# Side-chain replacements in a nanobody directed at a bacterial pyridoxamine 5'-phosphate oxidase N-terminal domain-containing protein

Target sequence: MAKIVSDNLLVRIAKKGEVKIIDLGKLFNDNPNRVISVMGTVNEDGSPNTAPISLFYAPEDKTIIAGMVKTSQTVANIKRDGRLIIEVLYEGDIGFGISGQGKIIKAPLDCSDATLAVKIEVSGVKRDTSPAQIITSGPKSTLRSEKAGEYEKSVLNEIRNS

Starting nanobody sequence: EVQLVESGGGLVQAGGFLRLSCELRGSTLSSYSVAWFRQAPGKEREFVAGMTIILSYAEFVKGRFTISRDNAKSTVYLQMSSLKPEDTAIYFCARPRYSTDDYEAEEMDYWGRGTQVTVSS

Co-folded model of the target and the binder:
Amino acid sequence: MAKIVSDNLLVRIAKKGEVKIIDLGKLFNDNPNRVISVMGTVNEDGSPNTAPISLFYAPEDKTIIAGMVKTSQTVANIKRDGRLIIEVLYEGDIGFGISGQGKIIKAPLDCSDATLAVKIEVSGVKRDTSPAQIITSGPKSTLRSEKAGEYEKSVLNEIRNS
Amino acid sequence: EVQLVESGGGLVQAGGFLRLSCELRGSTLSSYSVAWFRQAPGKEREFVAGMTIILSYAEFVKGRFTISRDNAKSTVYLQMSSLKPEDTAIYFCARPRYSTDDYEAEEMDYWGRGTQVTVSS
């Protein structure tokens, strides 16, 4: 069972006579729309749901603001039950599960009728790396169009200013 | 060809400060781990600090050293403070084959030549 290593995004870990420090909020903020993570939410029947999410901003250590498509199953689940987890996989042997409680804080965004903002209060962070394998990269993507890039930039800009 | 070039070593009194630099030449710094090791006379190389997105420090550092990077200059720094005579060693920067926060001397692909740090009492 993975052990909780922090109750916020600034993570300190003692391991093998070392102290390790990672700021997961800074990871999101310094790599806008490039930390493609898997968000888990709870379906009405209690079964798990997952979806890729990448539009994050972390204004401080216990808070993540995420932009999401308002018609998604993820949003429907959060409206009913705010429990969620974000699994972050990234280069440099990064594997972390961020647990939290989500709440819709703006719907729709000014920049998009189809998009809303979810505020996530972080409750715990666990490290999910394997003793046998090093994670050498996370998911990568490319834009479908130049207009898609403008949309994502506008969402990121709005959530950073909320 | 990849090269690691350390600088900034010298003689300093106990309690003093020193900043070591490790310039990466022949490659970019962005996604790679860089670590500092040290070797005192008669001892094996030991891990001091390492940097990816995760900052790692040997327990003996006890908050006295800070690792940082400047990607535009392809340089990693070790800011050393509250120096003790026990910190006297040759300090080496090194790069592992994979970007990871586990630092073993045997896992390093590239080593610098080292820079001497001497702390007088």
């Amino acid at each position: 069972m993975a052990k909780i290593v922090s109750d916020n995004l600034l993570v300190r870990i003692a391991k093998k006579g070392e102290v390790k420090i990672i700021d997961l909020g800074k990871l999101f903020n310094d790599n806008p729309n490039r930390v493609i993570s898997v968000m888990g939410t709870v379906n009405e029947d209690g079964s798990p749901n997952t979806a890729p999410i990448s539009l994050f901003y972390a204004p401080e250590d216990k808070t993540i603001i995420a932009g999401m498509v308002k018609t998604s199953q993820t949003v429907a689940n959060i409206k009913r039950d705010g429990r969620l987890i974000i699994e972050v996989l990234y280069e440099g042997d990064i594997g972390f599960g961020i647990s939290g409680q989500g709440k819709i804080i703006k719907a729709p965004l000014d920049c998009s009728d189809a998009t809303l903002a979810v505020k996530i209060e972080v409750s715990g962070v666990k490290r999910d790396t394997s003793p046998a394998q090093i994670i050498t990269s996370g998911p990568k993507s490319t834009l479908r169009s130049e207009k898609a890039g403008e949309y994502e930039k506008s969402v990121l800009n709005e959530i950073r200013n909320s | 060809e990849v090269q690691l070039v350390e600088s900034g070593g010298g003689l300093v009194q106990a309690g003093g400060f020193l900043r070591l630099s490790c310039e990466l030449r022949g490659s970019t710094l962005s996604s790679y781990s860089v670590a500092w090791f040290r070797q005192a006379p008669g001892k094996e190389r030991e891990f001091v600090a390492g940097m990816t997105i995760i900052l790692s420090y040997a327990e003996f550092v006890k908050g006295r050293f800070t690792i940082s990077r400047d990607n535009a200059k392809s340089t990693v720094y070790l800011q050393m403070s509250s120096l003790k005579p026990e910190d006297t060693a040759i300090y080496f920067c090194a790069r592992p084959r994979y970007s990871t926060d586990d630092y073993e001397a045997e896992e390093m692909d590239y080593w610098g030549r080292g820079t001497q740090v001497t702390v007088s009492s």

The target was a bacterial protein containing a pyridoxamine 5'-phosphate oxidase N-terminal domain. Nothing was measured in the laboratory: all structures and effects on binding were computed. Residues are numbered sequentially along each chain, without an antibody numbering scheme.

The site centred on the target strand running from E18 to I22. Beside it lay a hydrophobic patch of I22, L27, Y90 and I94, a loop from E91 to D93, and the side chains of K15, R127 and I134. In the starting model, the binder's CDR2 ran along the strand, making backbone hydrogen bonds through L55, Y57 and E59, while its I53 and I54 rested on the patch. From CDR3, T100 met the target's I134, and D101 and D102 reached basic target residues.

## D101S

Taken on its own, D101S was predicted to disfavor binding strongly. The binder's D101 in CDR3 had formed salt bridges with the target's K20 and R127, and also packed against K20 and made a backbone hydrogen bond to it. With serine, no reliable complex was obtained. The short, neutral side chain probably left these positive charges without a partner, a cost that outweighed any relief of repulsion from the target's nearby D93.

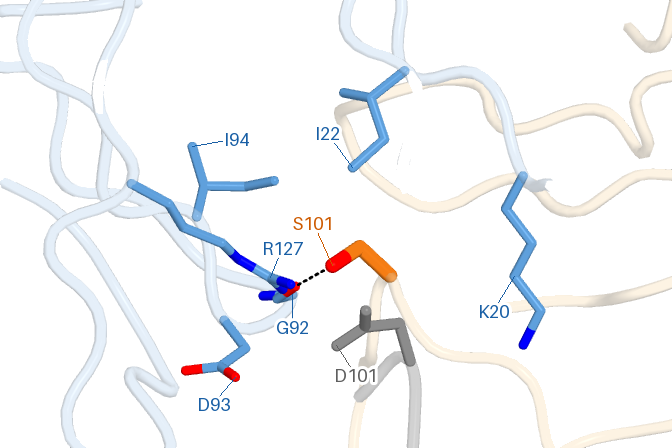
D101S is shown with the old side chain in gray, the new one in orange and target residues, including K20, D93 and R127, in blue. Only one of the repeated predictions is pictured each time, with dashes for its possible hydrogen bonds; the description keeps to bonds found in a majority of the models.

## L55N and S56W

Within the binder, the L55N and S56W changes greatly decreased predicted affinity. In CDR2, L55 had paired its backbone with the target's I21, and S56 had hydrogen-bonded to the target's K20. The mutant could not be placed with confidence. Tryptophan may have been too bulky beside K20, or asparagine a poor fit for the paired strand, but their effects were not separated.

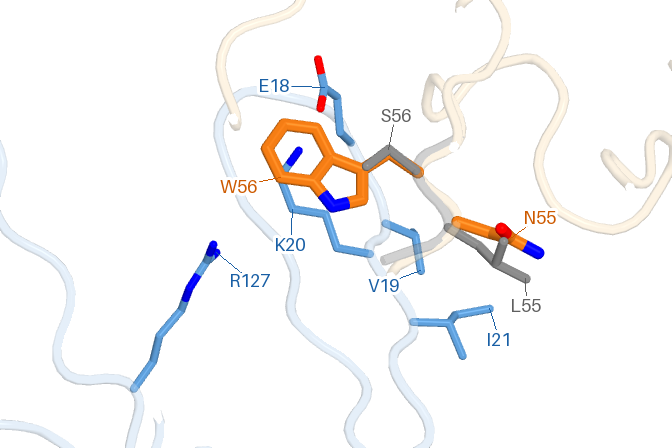
L55N and S56W, laid onto the earlier design's pose, are shown near the target's E18 to I21 and R127.

## S56H and D101Q

For S56H with D101Q, the computed effect was highly unfavorable. Both original residues had engaged the target's K20, and no dependable pose remained. Glutamine, like serine, lacks the charge needed for salt bridges at position 101. That loss might have been sufficient, so little could be concluded about histidine at 56.

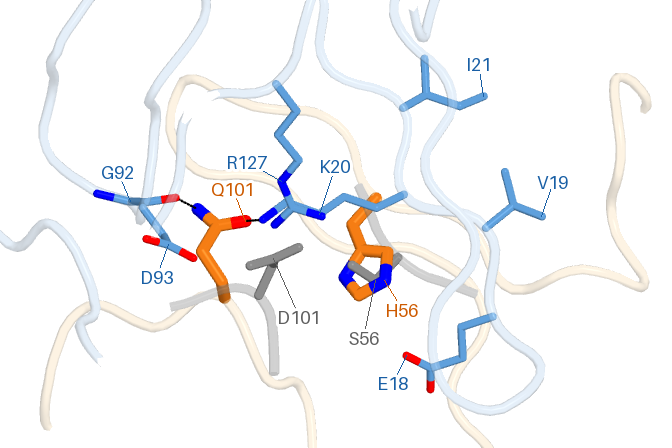
S56H and D101Q are shown with the target's E18, K20, D93 and R127.

## E59N and E104R

Taken together, E59N and E104R were predicted to favor binding. In CDR2, N59 kept the glutamate's backbone hydrogen bond and packing with the target's G17, and added packing on the target's E18 and a hydrogen bond to its backbone. A neutral amide plausibly sat more comfortably beside this acidic residue. Position 104 in CDR3 made no persistent target contact before or after, although its charge reversal may have contributed. Both replacements were carried forward in the best design so far.

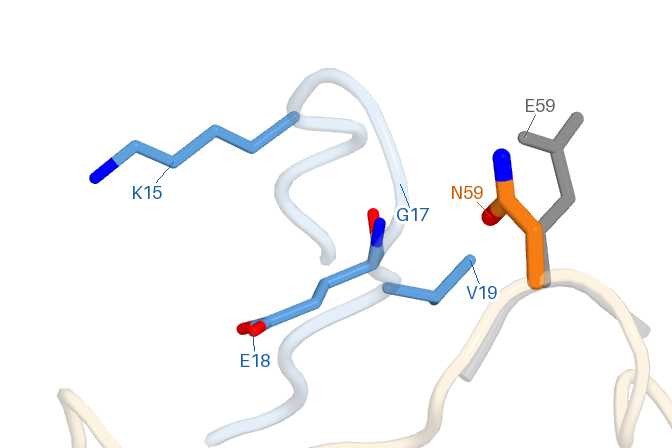
E59N is shown beside the target's K15, G17, E18 and V19.

## I54V

The I54V change sharply decreased the binder's modelled affinity. I54 in CDR2 had packed against the target's K20, I22 and I94. Valine is also hydrophobic and β-branched, and is only one carbon smaller, yet it gave no reliable pose. This suggested that the full reach of isoleucine was needed to fill the space between these residues.

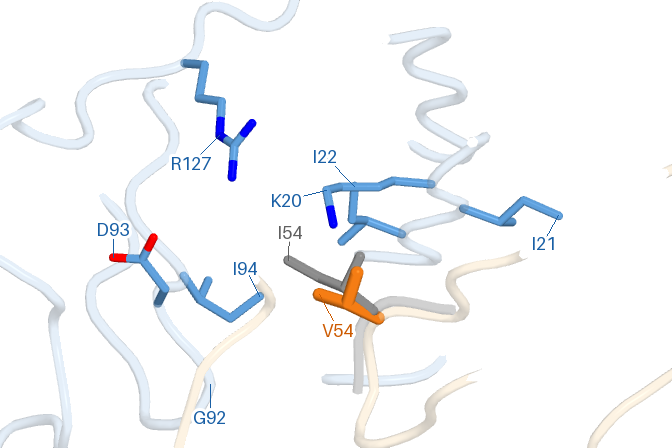
I54V is shown among the target's K20, I22 and I94.

## S56T

For S56T, the predicted effect on binding was favorable. Threonine preserved serine's hydrogen bond to the target's K20 and added packing against K20 and E18, while the binder's framework residue F47 lost its contact with E18. The extra methyl group probably filled a small gap along the strand, and threonine's preference for extended backbone may also have helped. This mutant became the best design so far.

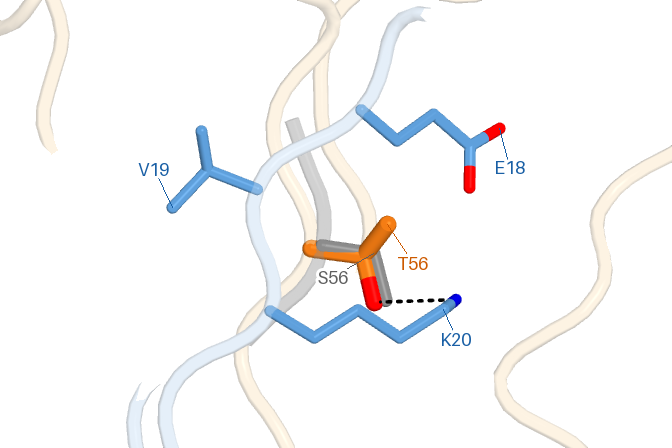
S56T is shown against the target's E18, V19 and K20.

## A58L and D101N

In combination, A58L and D101N appeared to disfavor binding strongly in the prediction. A58 in CDR2 had only grazed the target's G17 and E18, whereas D101 had held the salt bridges to its K20 and R127. No convincing complex was found. Asparagine has nearly the shape of aspartate, which pointed again to the missing charge, although crowding by leucine could not be excluded.

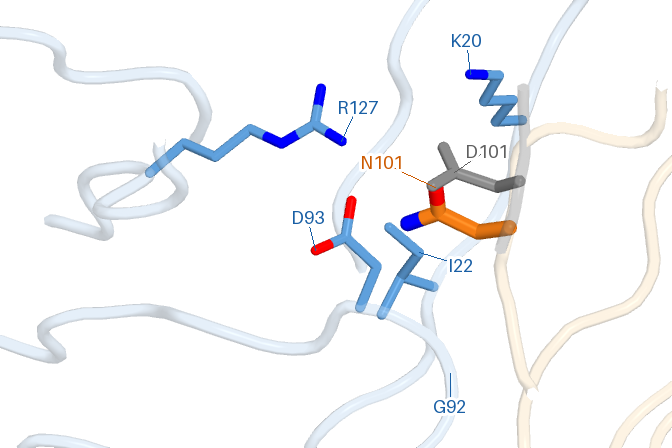
D101N is shown near the target's K20, G92, D93 and R127.

## T52G and L55N

The T52G and L55N changes greatly lowered computed affinity. The binder's T52 had made only glancing contact with the target's G92, and L55 had paired with the target's I21. The mutant's pose was unresolved. Glycine may have loosened CDR2 just ahead of I53 and I54. L55N had now appeared in both this mutant and an earlier one with poor predictions, but never alone.

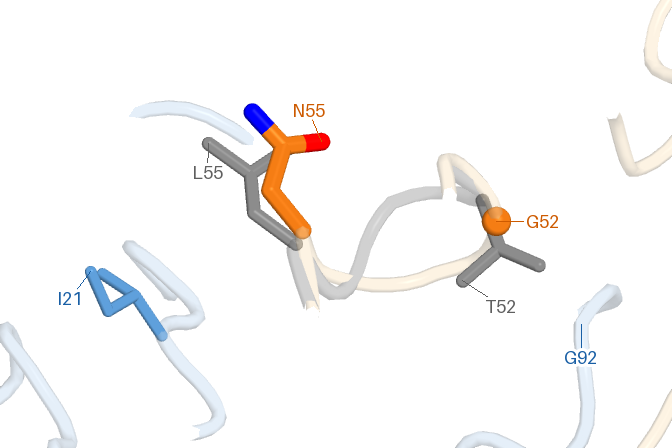
T52G and L55N, laid onto the earlier design's pose, are shown near the target's I21 and G92.

## S99L

For S99L, the modelled effect was unfavorable. S99 in CDR3 had brushed the target's G92, D93 and I134. Leucine packed against G92, and the binder's F47 regained contact with the target's E18, so the contacts did not explain the decline. One possibility was that a large hydrophobic group was ill suited to this acidic loop.

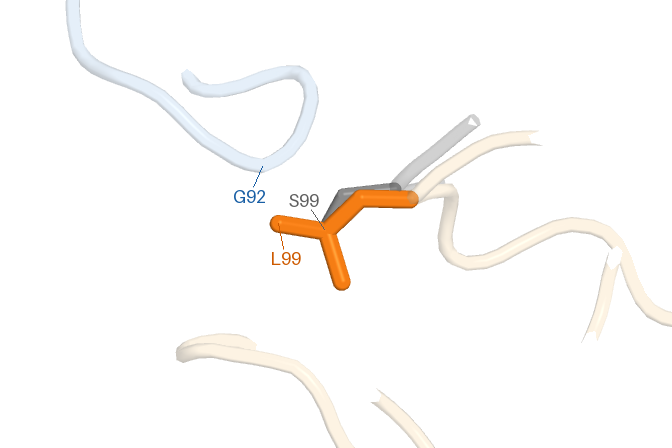
S99L is shown next to the target's G92.

## S31N

Taken on its own, S31N was predicted to be roughly binding-neutral. Neither serine nor asparagine at this CDR1 position made a lasting contact with the target. The binder's F47 again packed on the target's E18, with no evident benefit. The replacement was not retained at this stage.

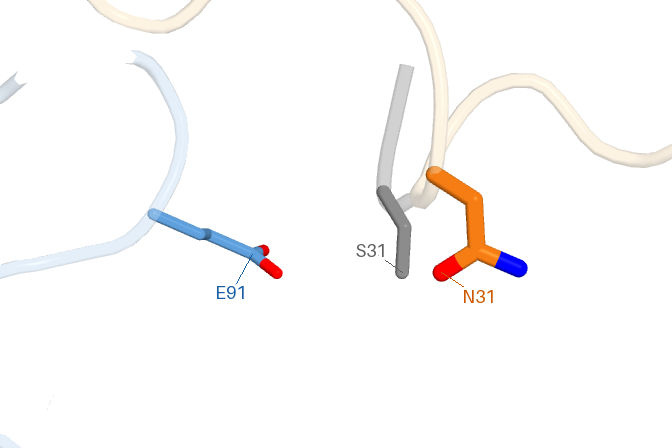
S31N is shown with the target's E91.

## T56S, N59E and D109S

Within the binder, T56S, N59E and D109S together decreased predicted affinity. The first two restored the starting residues, removing threonine's packing on the target's E18 and K20 and asparagine's hydrogen bond to the E18 backbone, while the binder's F47 returned to E18. Position 109 in CDR3 had no stable target contact with either residue. The result supported the value of T56 and N59, although D109S could have played a part.

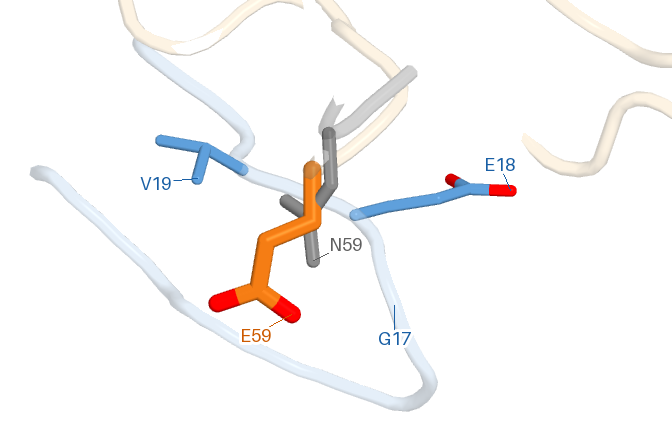
N59E is shown beside the target's G17, E18 and V19.

## I54Q

For I54Q, the computed effect was strongly unfavorable. In the best design so far, I54 lay against the target's K20, I22, I94 and F96, and glutamine yielded no trustworthy pose. A polar amide would be costly to bury among these largely nonpolar surfaces. Read alongside I54V, this implied that the position required both hydrophobicity and sufficient size.

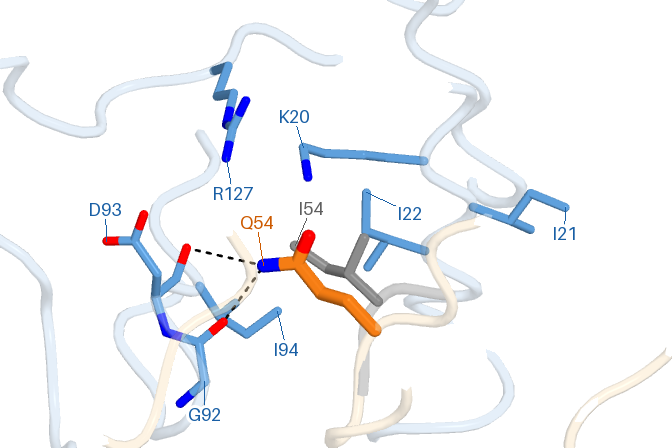
I54Q is shown among the target's K20, I22 and I94.

## L55F and T100R

As a pair, L55F and T100R were predicted to disfavor binding. F55 kept the backbone hydrogen bond to the target's I21 and added packing against it, R100 packed on the target's I134 as threonine had, and the binder's F47 regained the target's E18. These contacts offered no clear reason for the decline. Arginine may have brought unwelcome positive charge toward the target's K20 and R127, but neither replacement was tested separately.

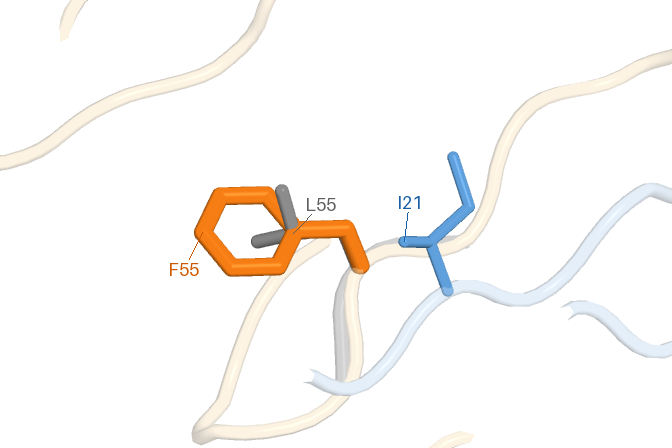
L55F is shown against the target's I21.

## S99A and D101N

The S99A and D101N changes markedly decreased modelled affinity, although a pose was still obtained. N101 kept the backbone hydrogen bond to the target's K20 and formed hydrogen bonds with the target's D93 and G92 backbone, but the salt bridges were gone. A99 only skimmed the target's I134. The binder's I53 and T100 also lost their packing on the target's I22 and I134, respectively. Neutral hydrogen bonds seemed a poor substitute for the charge at 101, though the share due to S99A was unknown.

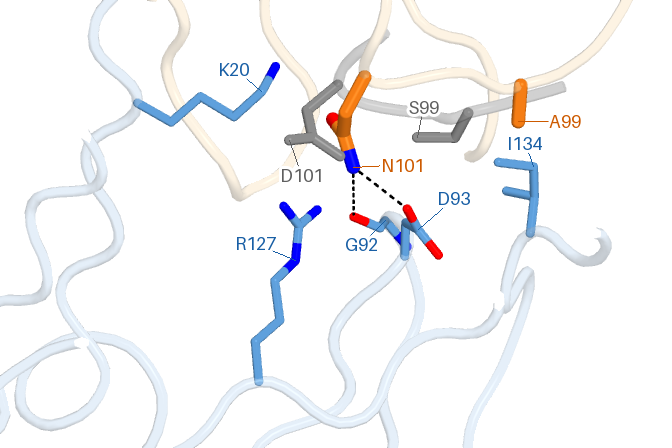
S99A and D101N are shown with the target's K20, G92, D93, R127 and I134.

## S31N, Y32H and S99N

For S31N, Y32H and S99N combined, the predicted effect was favorable. The binder's N31 now hydrogen-bonded to the target's E91, which it had not done when introduced alone. Its CDR1 neighbour H32, like the tyrosine before it, made no sustained target contact. N99 packed on the target's G92, as leucine had, but a polar amide may have suited the acidic loop better. No single replacement could be credited, and all three entered the best design so far.

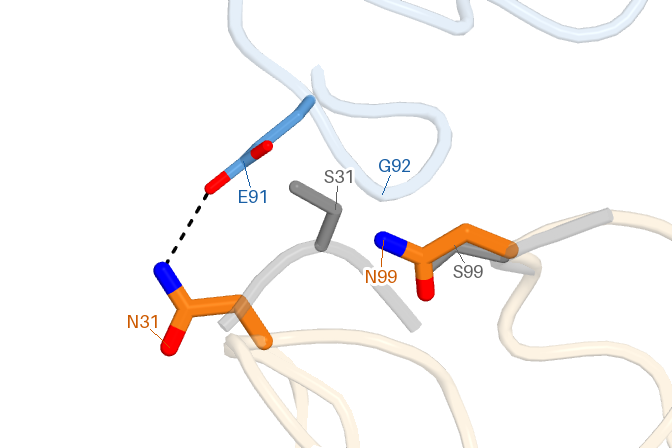
S31N and S99N are shown beside the target's E91 and G92.

## L55P

Taken on its own, L55P was predicted to disfavor binding severely. L55 had hydrogen-bonded to the target's I21 backbone to backbone, and the mutant had no credible pose. Proline lacks an amide hydrogen and restricts backbone geometry, so it probably disrupted the pairing between CDR2 and the target strand.

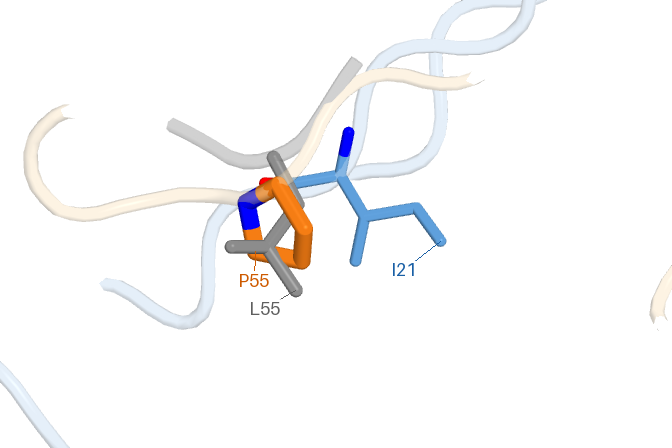
L55P, laid onto the earlier design's pose, is shown beside the target's I21.

## The final design and the preferences of the target

The best design overall carried S31N, Y32H, S56T, E59N, S99N and E104R. It had a confidently modelled interface and was predicted to bind far better than the starting nanobody.

Final nanobody sequence: EVQLVESGGGLVQAGGFLRLSCELRGSTLSNHSVAWFRQAPGKEREFVAGMTIILTYANFVKGRFTISRDNAKSTVYLQMSSLKPEDTAIYFCARPRYNTDDYRAEEMDYWGRGTQVTVSS

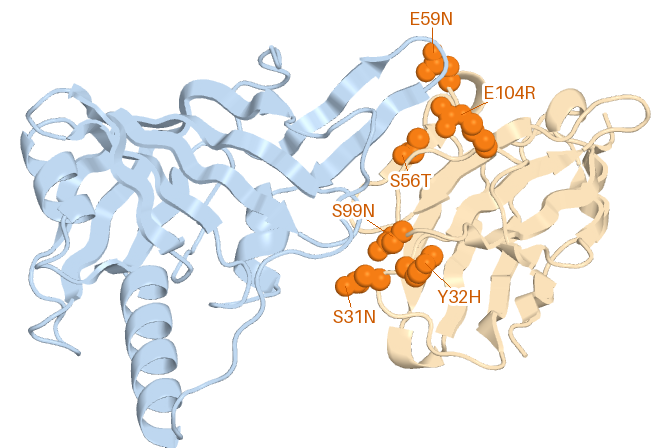
The whole final complex is shown with the target in pale blue, the binder in pale orange and the side chains that differ from the start as orange spheres.

The predictions favored a CDR2 whose backbone at 55, 57 and 59 paired with the target's I21, V19 and G17. Beside this pairing, the binder's I53 and I54 covered the hydrophobic patch, and neither a smaller nor a polar residue served at 54. Threonine was preferred at 56, where it offered both a hydroxyl for the target's K20 and modest packing. In CDR3, the predictions favored aspartate at 101, facing the target's K20 and R127. Every mutant lacking it fared far worse, despite the like charge of the target's D93 nearby.

At the margins, the predictions favored asparagine at binder positions 31, 59 and 99, near the target's E91, E18 and G92, although each gain came with other replacements. They argued against proline at 55 and leucine at 99 and, less certainly, against asparagine at 55 and large rings at 56. Overall, they favored small, polar adjustments around an intact core of paired backbone, closely fitting isoleucines and a well-placed negative charge.